# Designing an antibody Fv against HPr

The target is HPr, a phosphocarrier protein from Bacillota that takes part in bacterial sugar uptake. The site covers its N-terminus, several β-strands with their loops, and part of a helix.

Target sequence: MLSKKITIINESGLHARPAAILAQAAMKCDSEITIVTPEKTINPKSILGIMAAAIKKGTEIELQCEGTTEKEDLEKLAQLIESGLGE

Starting Fv: VH: EVQLVESGGGVVQPGGSLRLSCVASGFKFFKYYMNWVRQAPGKGLEWVAFVRQDPDKKYYAESVRGRFTISRDDSKNTVFLQMDSLRPEDTAIYYCAKDEPVSGEIHRSIDFAHWGQGTLVTVSS VL: QSALTQPASVSGSPGQSITISCTGTTSDVENFKYVSWYQQHPGKAPKAIIFDVSKRPSGISNRFSGSKFGNTASLTISGLQAEDEADYYCAAKLGTKGYLFGGGTKVTVL

The two are predicted to dock like this:
Amino acid sequence: MLSKKITIINESGLHARPAAILAQAAMKCDSEITIVTPEKTINPKSILGIMAAAIKKGTEIELQCEGTTEKEDLEKLAQLIESGLGE
Amino acid sequence: EVQLVESGGGVVQPGGSLRLSCVASGFKFFKYYMNWVRQAPGKGLEWVAFVRQDPDKKYYAESVRGRFTISRDDSKNTVFLQMDSLRPEDTAIYYCAKDEPVSGEIHRSIDFAHWGQGTLVTVSS
Amino acid sequence: QSALTQPASVSGSPGQSITISCTGTTSDVENFKYVSWYQQHPGKAPKAIIFDVSKRPSGISNRFSGSKFGNTASLTISGLQAEDEADYYCAAKLGTKGYLFGGGTKVTVL
């Protein structure tokens, strides 16, 4: 398993639009993907799962990828989150 | 401090069943994969099963597939191993173990960073 | 899937260096991306000493080093000490489906 800690920068957290962008990117990945928050774990391939987690600006999450493409998938998703998910 | 305490071991006849428990403390249990690893007397380590943070994602060694069931209850900080159709070769100390993420940029976890003391299962006629 | 192959025993004198090999018997061991090493003293639970091929957990002596070449991982113990007398196991990840341990190597300090 390969992982990275990332701080969420979105002013309104991971609401509907950034949640959709993250989920669409995660769906294209072949890795087993988990996001660990301080309160729960979520499957980032689920828009509803991301929004239900109510992740706010400044939250530190741990992005986890596991599989044959784990390095590429982790780097791609981490860059997308760190860039603000279209915001 | 991290603590893992296994229980439920004992002596059972071939074909019998046992349920092992591992109670966790000192960390947020829901964040971690949980593993069972066994060691027959005088023998090496054998990975048995793990369950991901998603409790429906369970994986087994071929030697136990179809006979053993791993499960977790995050509300009780507990991982279980239900062992059915027990055989003499299942005689072992059973450990639960958890991974430990390492801080930094992109990094790998220590796969079996913390271990319990183990619980002995003896399958004997 | 069979166990990873390790020598049954390795011995050395105090102050020497020893190396323990761990060889995968199938190509599905993912080129040892996840190779880790565990030390076990008699009657004790195992302790992680190397992870990610060559990294040491906090508190592990730099006398322990790990490497790999092809389908073989190696654990080297330099400056061998009496307390290093223990059993040593390699472990590898089987994709996302589980783990495989080596058969173990008993290290004897002469």

Binder residues are marked HC (heavy chain) or LC (light chain) and numbered sequentially along each chain. All structures and outcomes here are model predictions, untested by experiment. Each design is made from the baseline, the best design so far, and its changes are carried forward only if it does better.

## The N-terminus and the face of the sheet

Q: HC D99 grazes target M1, while HC R108 rests on target L2 and forms a salt bridge with E70. What do HC D99I and R108A do?

A: Predicted binding is reduced. HC I99 still grazes M1, but A108 only brushes M1 and L2. Alanine has neither the reach to cover L2 nor a charge for E70, which probably contributes.

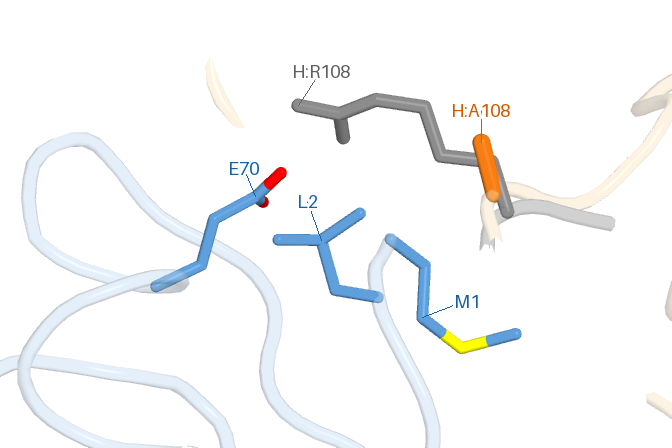
HC R108A beside target M1, L2 and E70, with the old side chain gray, the new one orange and the target blue. Only one of the repeated predictions is pictured each time, with dashes for its possible hydrogen bonds; the text goes by what most predictions agree on, which may be fewer bonds.

Q: HC K31 lies against target V36, and LC Y34 packs against and hydrogen-bonds to target E70. How do HC K31I and LC Y34M fare?

A: The design is predicted to bind much worse, and no reliable pose emerges. Methionine lacks the ring and hydroxyl of tyrosine, and isoleucine is shorter than lysine, so either change could be responsible.

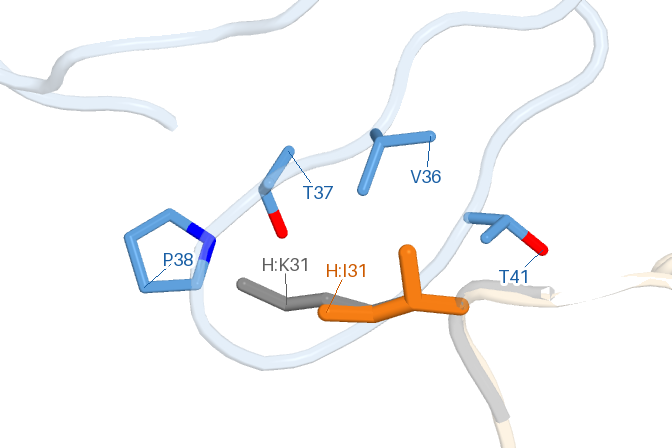
HC K31I near target V36, T37, P38 and T41.

Q: HC F30 spreads across target E39, K40 and T41, and HC Y33 contacts target M1. What follows from HC F30A and Y33L?

A: The pair is predicted to destabilize the complex severely, leaving the binder's position uncertain. Losing both aromatic rings plausibly removes too much packing surface.

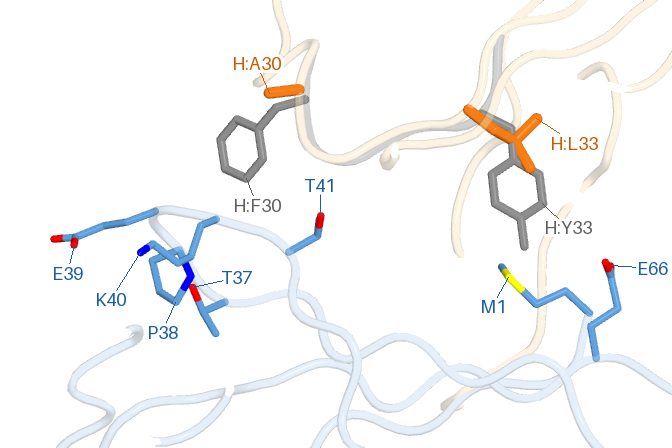
HC F30A and Y33L laid onto the baseline pose, with target M1, T37 to T41 and E66.

Q: HC K57 forms a salt bridge with target E32, and HC D99 brushes target M1. What about HC K57Q with D99G?

A: This design underperforms in silico by a wide margin. HC Q57 offers E32 a neutral hydrogen bond, G99 has no lasting contact, and R52 stops packing against E32. A new hydrogen bond from HC R108 to the M1 backbone does not compensate. E32 may need a positive partner, though glycine could also loosen CDR-H3.

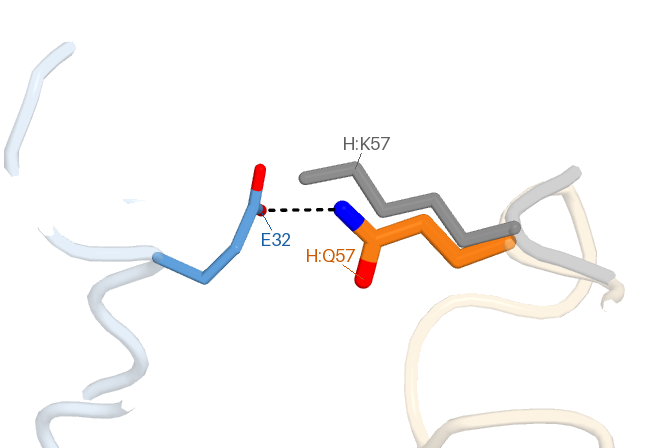
HC K57Q beside target E32.

Q: HC Y33 contacts target M1, while HC R52 packs against target E32 and forms a salt bridge with E66. What happens with HC Y33G and R52K?

A: Predicted binding is sharply reduced. Yet HC K52 forms salt bridges with both E32 and E66, and HC Y59 gains a hydrogen bond to E32. HC G33 loses contact, so the missing ring may outweigh these gains, or lysine may be an imperfect substitute for arginine.

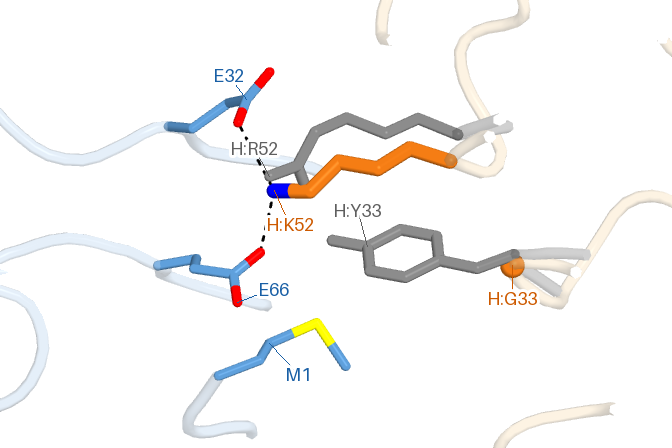
HC R52K and Y33G with target M1, E32 and E66.

Q: HC F30 covers target E39 to T41, and HC R52 contacts target E32 and E66. How does HC F30N with R52D compare?

A: It is predicted to bind far worse, with no dependable docking. Aspartate would put negative charge beside two glutamates, and asparagine would cover less than phenylalanine. Both are plausible costs.

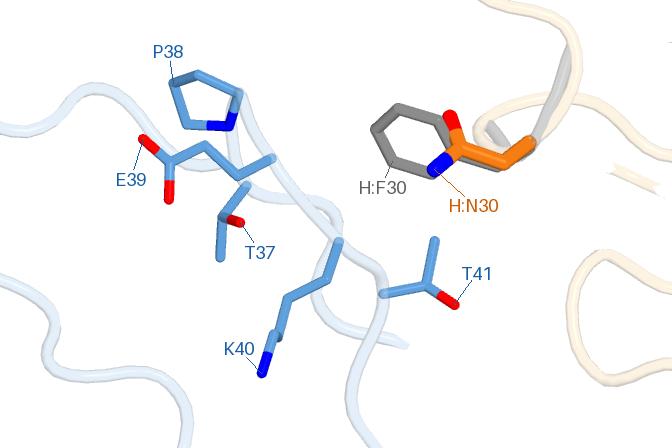
HC F30N laid onto the baseline pose beside target T37 to T41.

## The first strand and the loop after E66

Q: HC H107 hydrogen-bonds to target S3, including backbone to backbone, and LC Y34 packs against and hydrogen-bonds to target E70. What do HC H107Q and LC Y34W bring?

A: Predicted binding is improved, and both changes enter the baseline. HC Q107 preserves the S3 bonds, while LC W34 lies against target G67 and T68. HC S109 gains a backbone hydrogen bond with M1. Meanwhile HC I106 leaves K4, LC K93 stops packing against E66, and HC D111 comes near the like charge of E66. The broader ring and added backbone pairing may outweigh these costs, but neither change can be credited alone.

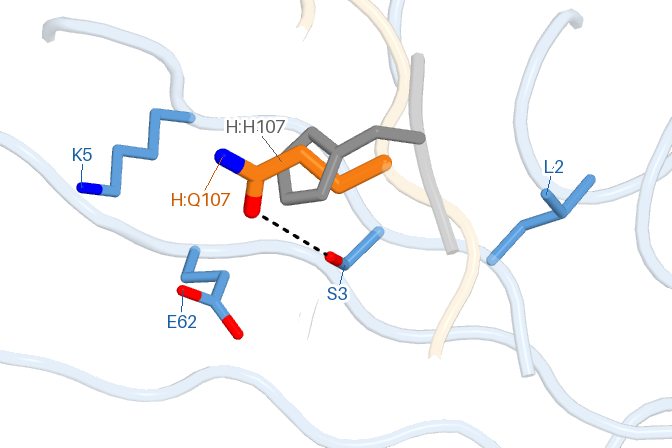
HC H107Q with target L2, S3, K5 and E62.

Q: LC E30 rests on target T68, and LC Y99 grazes target E66. What is the effect of LC E30R and Y99S?

A: The changes are predicted to destabilize the complex greatly. Neither new residue keeps a stable contact, LC T96 comes off E66, and HC D111 is no longer close to E66. So large a loss is hard to explain from these contacts; perhaps the tyrosine supports the surrounding loops.

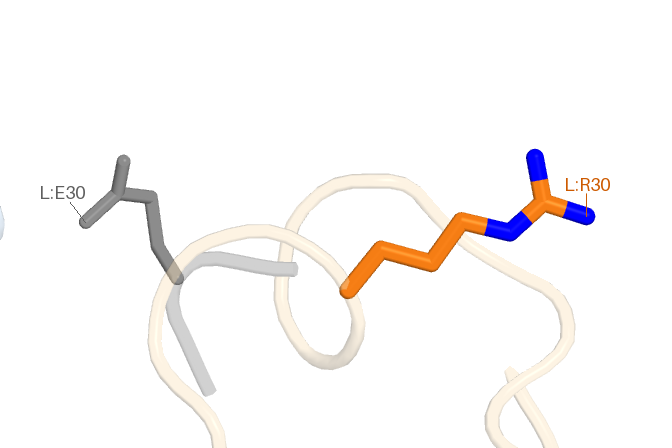
LC E30R, with the old binder laid onto the new pose and no target residue close enough to draw.

Q: HC F30 covers target E39 to T41, and HC Q107 hydrogen-bonds to target S3. Where do HC F30G and Q107I lead?

A: The design badly underperforms in silico, and its pose cannot be trusted. Glycine removes the ring's packing entirely. Isoleucine could keep the backbone pairing, but its side chain cannot hydrogen-bond. Either loss may matter.

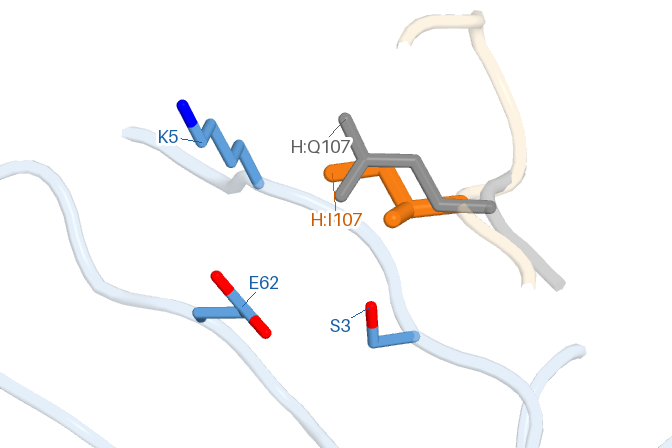
HC Q107I near target S3, K5 and E62.

## Around target E32, E66 and L2

Q: HC Y33 now grazes target E66, and HC R52 still contacts target E32 and E66. How do HC Y33H and R52D perform?

A: Predicted binding is greatly reduced, with no convincing pose. HC R52D has now accompanied a large loss with different partners, which suggests charge repulsion, although Y33H may contribute.

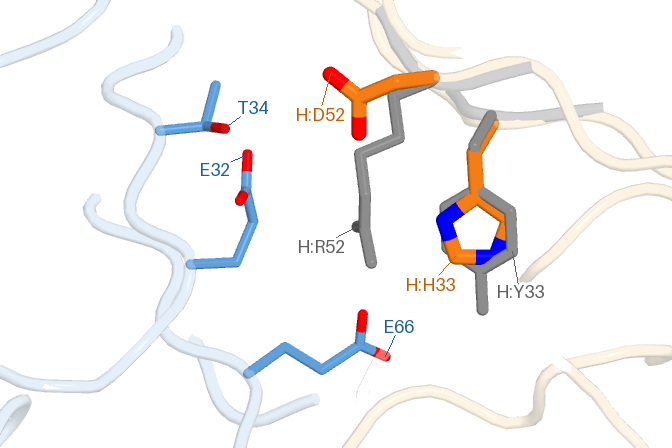
HC R52D and Y33H laid onto the baseline pose, with target E32, T34 and E66.

Q: HC R52 pairs with target E66 and packs against E32, while HC R108 lies on target L2. What about HC R52Y and R108N?

A: The binder is predicted to bind much worse and has no well-defined placement. Tyrosine cannot form the E66 salt bridge, and asparagine offers L2 little nonpolar surface. The pair also removes positive charge facing a largely acidic site.

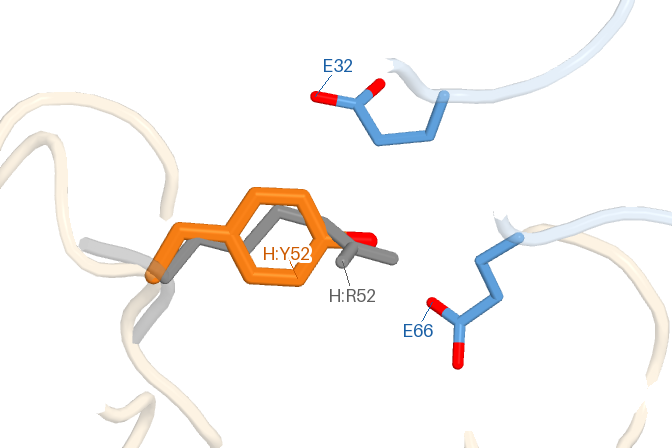
HC R52Y laid onto the baseline pose beside target E32 and E66.

Q: HC P101 brushes target S3, and HC I106 packs against target L2 and L74. What results from HC P101A and I106V?

A: A large destabilization of the complex is predicted. HC V106 keeps L74 but loses L2, A101 makes no steady contact, and HC K57 stops packing against E32. Valine may be too short to span both leucines, and removing proline may make CDR-H3 more flexible.

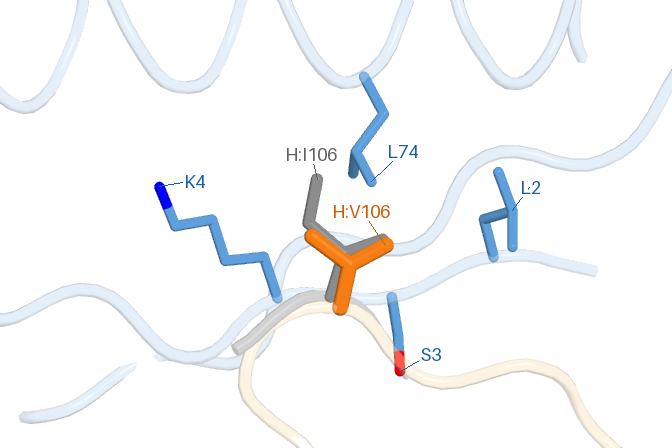
HC I106V with target L2, S3, K4 and L74.

Q: HC D99 grazes target M1, and LC T96 packs against target E66. What do HC D99N and LC T96A do?

A: This design outperforms the baseline in silico and replaces it. Both new residues keep the same contacts, so those do not explain the gain. Asparagine may help by removing negative charge near an acidic site while keeping a shape and polarity that isoleucine and glycine lack. The alanine could equally be responsible.

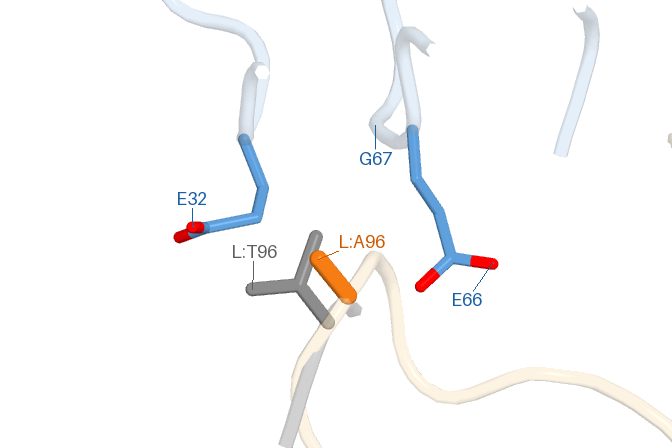
LC T96A near target E32, E66 and G67.

## The middle of the sheet and its edges

Q: HC Q53 packs against target T41 and hydrogen-bonds to Q64, while LC E30 now has no stable contact. How do HC Q53L and LC E30Q fare?

A: Predicted binding is heavily reduced. HC L53 keeps T41 but loses the Q64 bond, and LC Q30 only brushes T68. HC S109 stops packing against M1, and HC D111 is no longer near E66. Leaving Q64 without its polar partner is a likely cost.

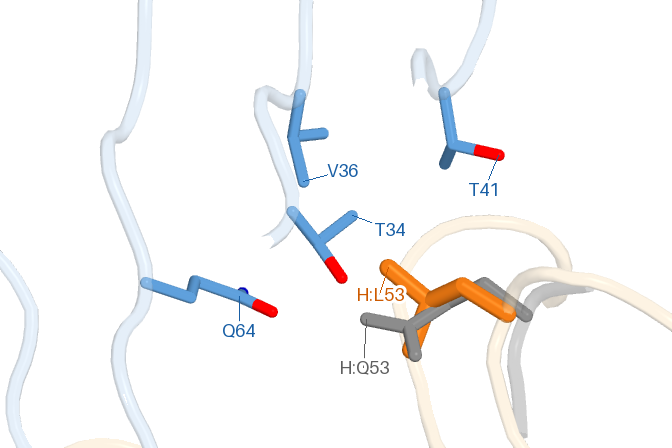
HC Q53L among target T34, V36, T41 and Q64.

Q: HC R108 lies on target L2, and HC S109 packs against target M1 and pairs with its backbone. What happens with HC R108Y and S109D?

A: The pair is predicted to stabilize the complex, and both changes join the baseline. The L2 and M1 contacts persist, and HC Q107 gains a hydrogen bond to target E62. Tyrosine may cover L2 better than alanine or asparagine could, and the arginine it replaces no longer had its E70 salt bridge. Aspartate might suit the positive N-terminus, though no salt bridge is seen.

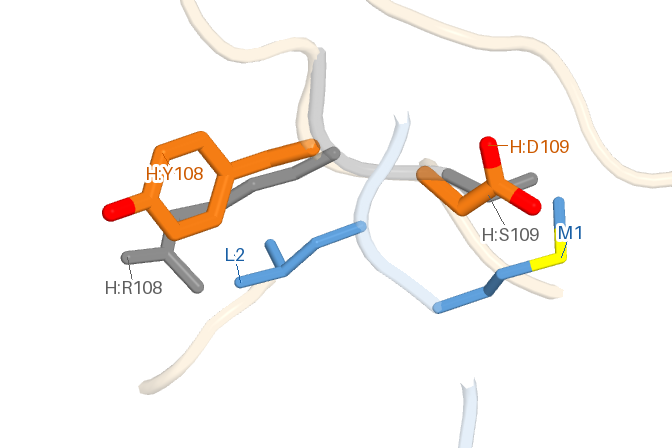
HC R108Y and S109D beside target M1 and L2.

Q: HC F30 spans target E39 to T41, and HC D109 packs and pairs with target M1. What follows from HC F30I and D109N?

A: The design is predicted to bind far worse. HC I30 reaches only K40, N109 keeps its packing but loses the backbone bond, and LC K93 stops packing against E66. HC K28 gains packing and a hydrogen bond at target P38, and LC K33 bonds to the T68 backbone. These additions apparently cannot replace the ring's coverage and the M1 pairing.

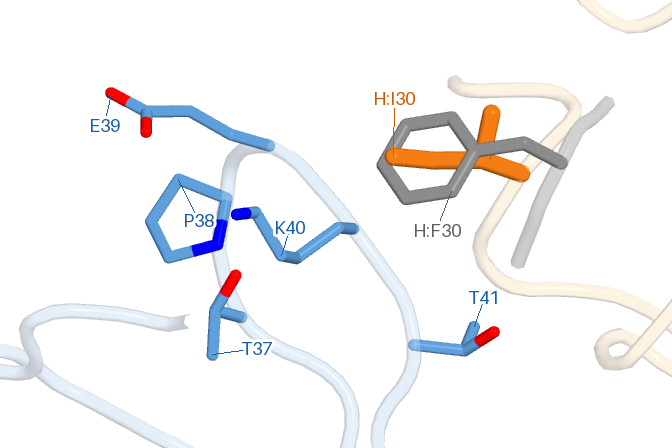
HC F30I beside target T37 to T41.

Q: HC K31 lies against target V36, and HC Q53 contacts target T41 and Q64. What about HC K31G with Q53L?

A: In silico, it underperforms markedly. HC G31 loses V36, L53 again keeps only T41, and HC K57 stops packing against E32. The repeated loss with Q53L points to the Q64 hydrogen bond, though the change is never tried alone.

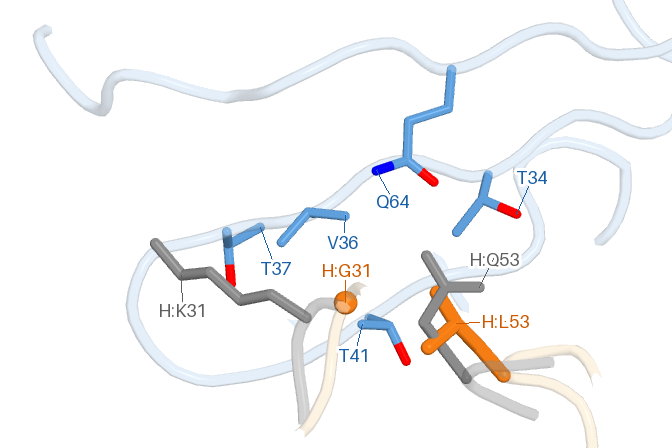
HC Q53L and K31G with target T34, V36, T37, T41 and Q64.

Q: HC P101 grazes target S3, and HC E105 forms a salt bridge with target K4. How do HC P101A and E105R compare?

A: Predicted binding is reduced. HC A101 still grazes S3, but R105 sets a positive charge beside K4. HC I106 regains packing against K4, while LC K93 loses its packing against E66. Trading attraction for repulsion is a likely cause, possibly along with the lost proline.

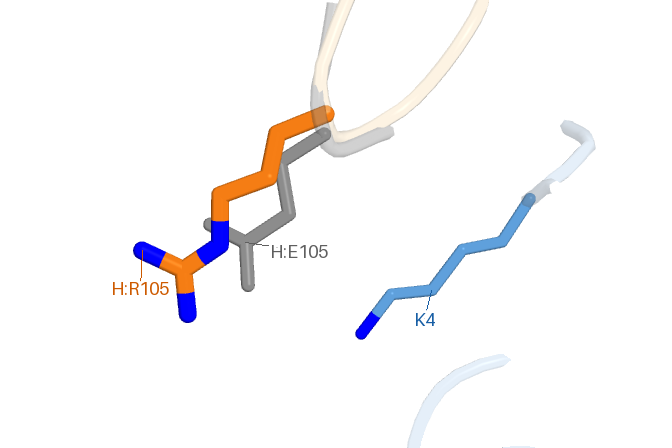
HC E105R beside target K4.

## What HPr wants from a binder

The best design carries HC D99N, H107Q, R108Y and S109D with LC Y34W and T96A. It is predicted to bind far better than the starting Fv, with a confidently modelled interface.

Final Fv: VH: EVQLVESGGGVVQPGGSLRLSCVASGFKFFKYYMNWVRQAPGKGLEWVAFVRQDPDKKYYAESVRGRFTISRDDSKNTVFLQMDSLRPEDTAIYYCAKNEPVSGEIQYDIDFAHWGQGTLVTVSS VL: QSALTQPASVSGSPGQSITISCTGTTSDVENFKWVSWYQQHPGKAPKAIIFDVSKRPSGISNRFSGSKFGNTASLTISGLQAEDEADYYCAAKLGAKGYLFGGGTKVTVL

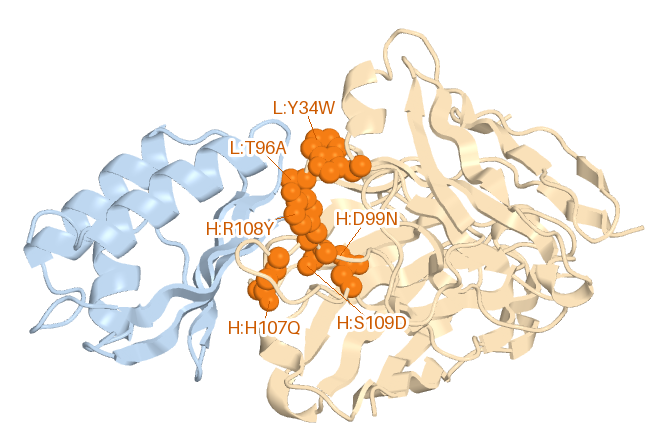
The final complex, with the target pale blue, the binder pale orange and side chains that differ from the start as orange spheres.

Because the changes come in pairs, preferences at single positions are inferences. Along the target's first strand, the predictions favor backbone pairing from HC Q107 to S3 and from HC D109 to M1, with the glutamine also reaching target E62. They favor isoleucine at HC 106 to span L2 and L74, a large side chain such as HC Y108 over L2, and acidic HC E105 opposite K4.

On the sheet, they favor positive HC R52, HC K57 and LC K93 around target E32 and E66, with small LC A96 alongside. Target Q64 appears to want a hydrogen-bonding partner such as HC Q53, and V36 the long side chain of HC K31. Aromatic rings suit the edges: HC F30 over E39 to T41, HC Y33 by M1, and LC W34 over G67, T68 and E70, with a hydrogen bond to E70 in the final model.

The predictions argue against shrinking those rings, placing like charges opposite target E66 or K4 at HC 52 or 105, replacing hydrogen-bonding side chains with purely nonpolar ones, and removing HC P101.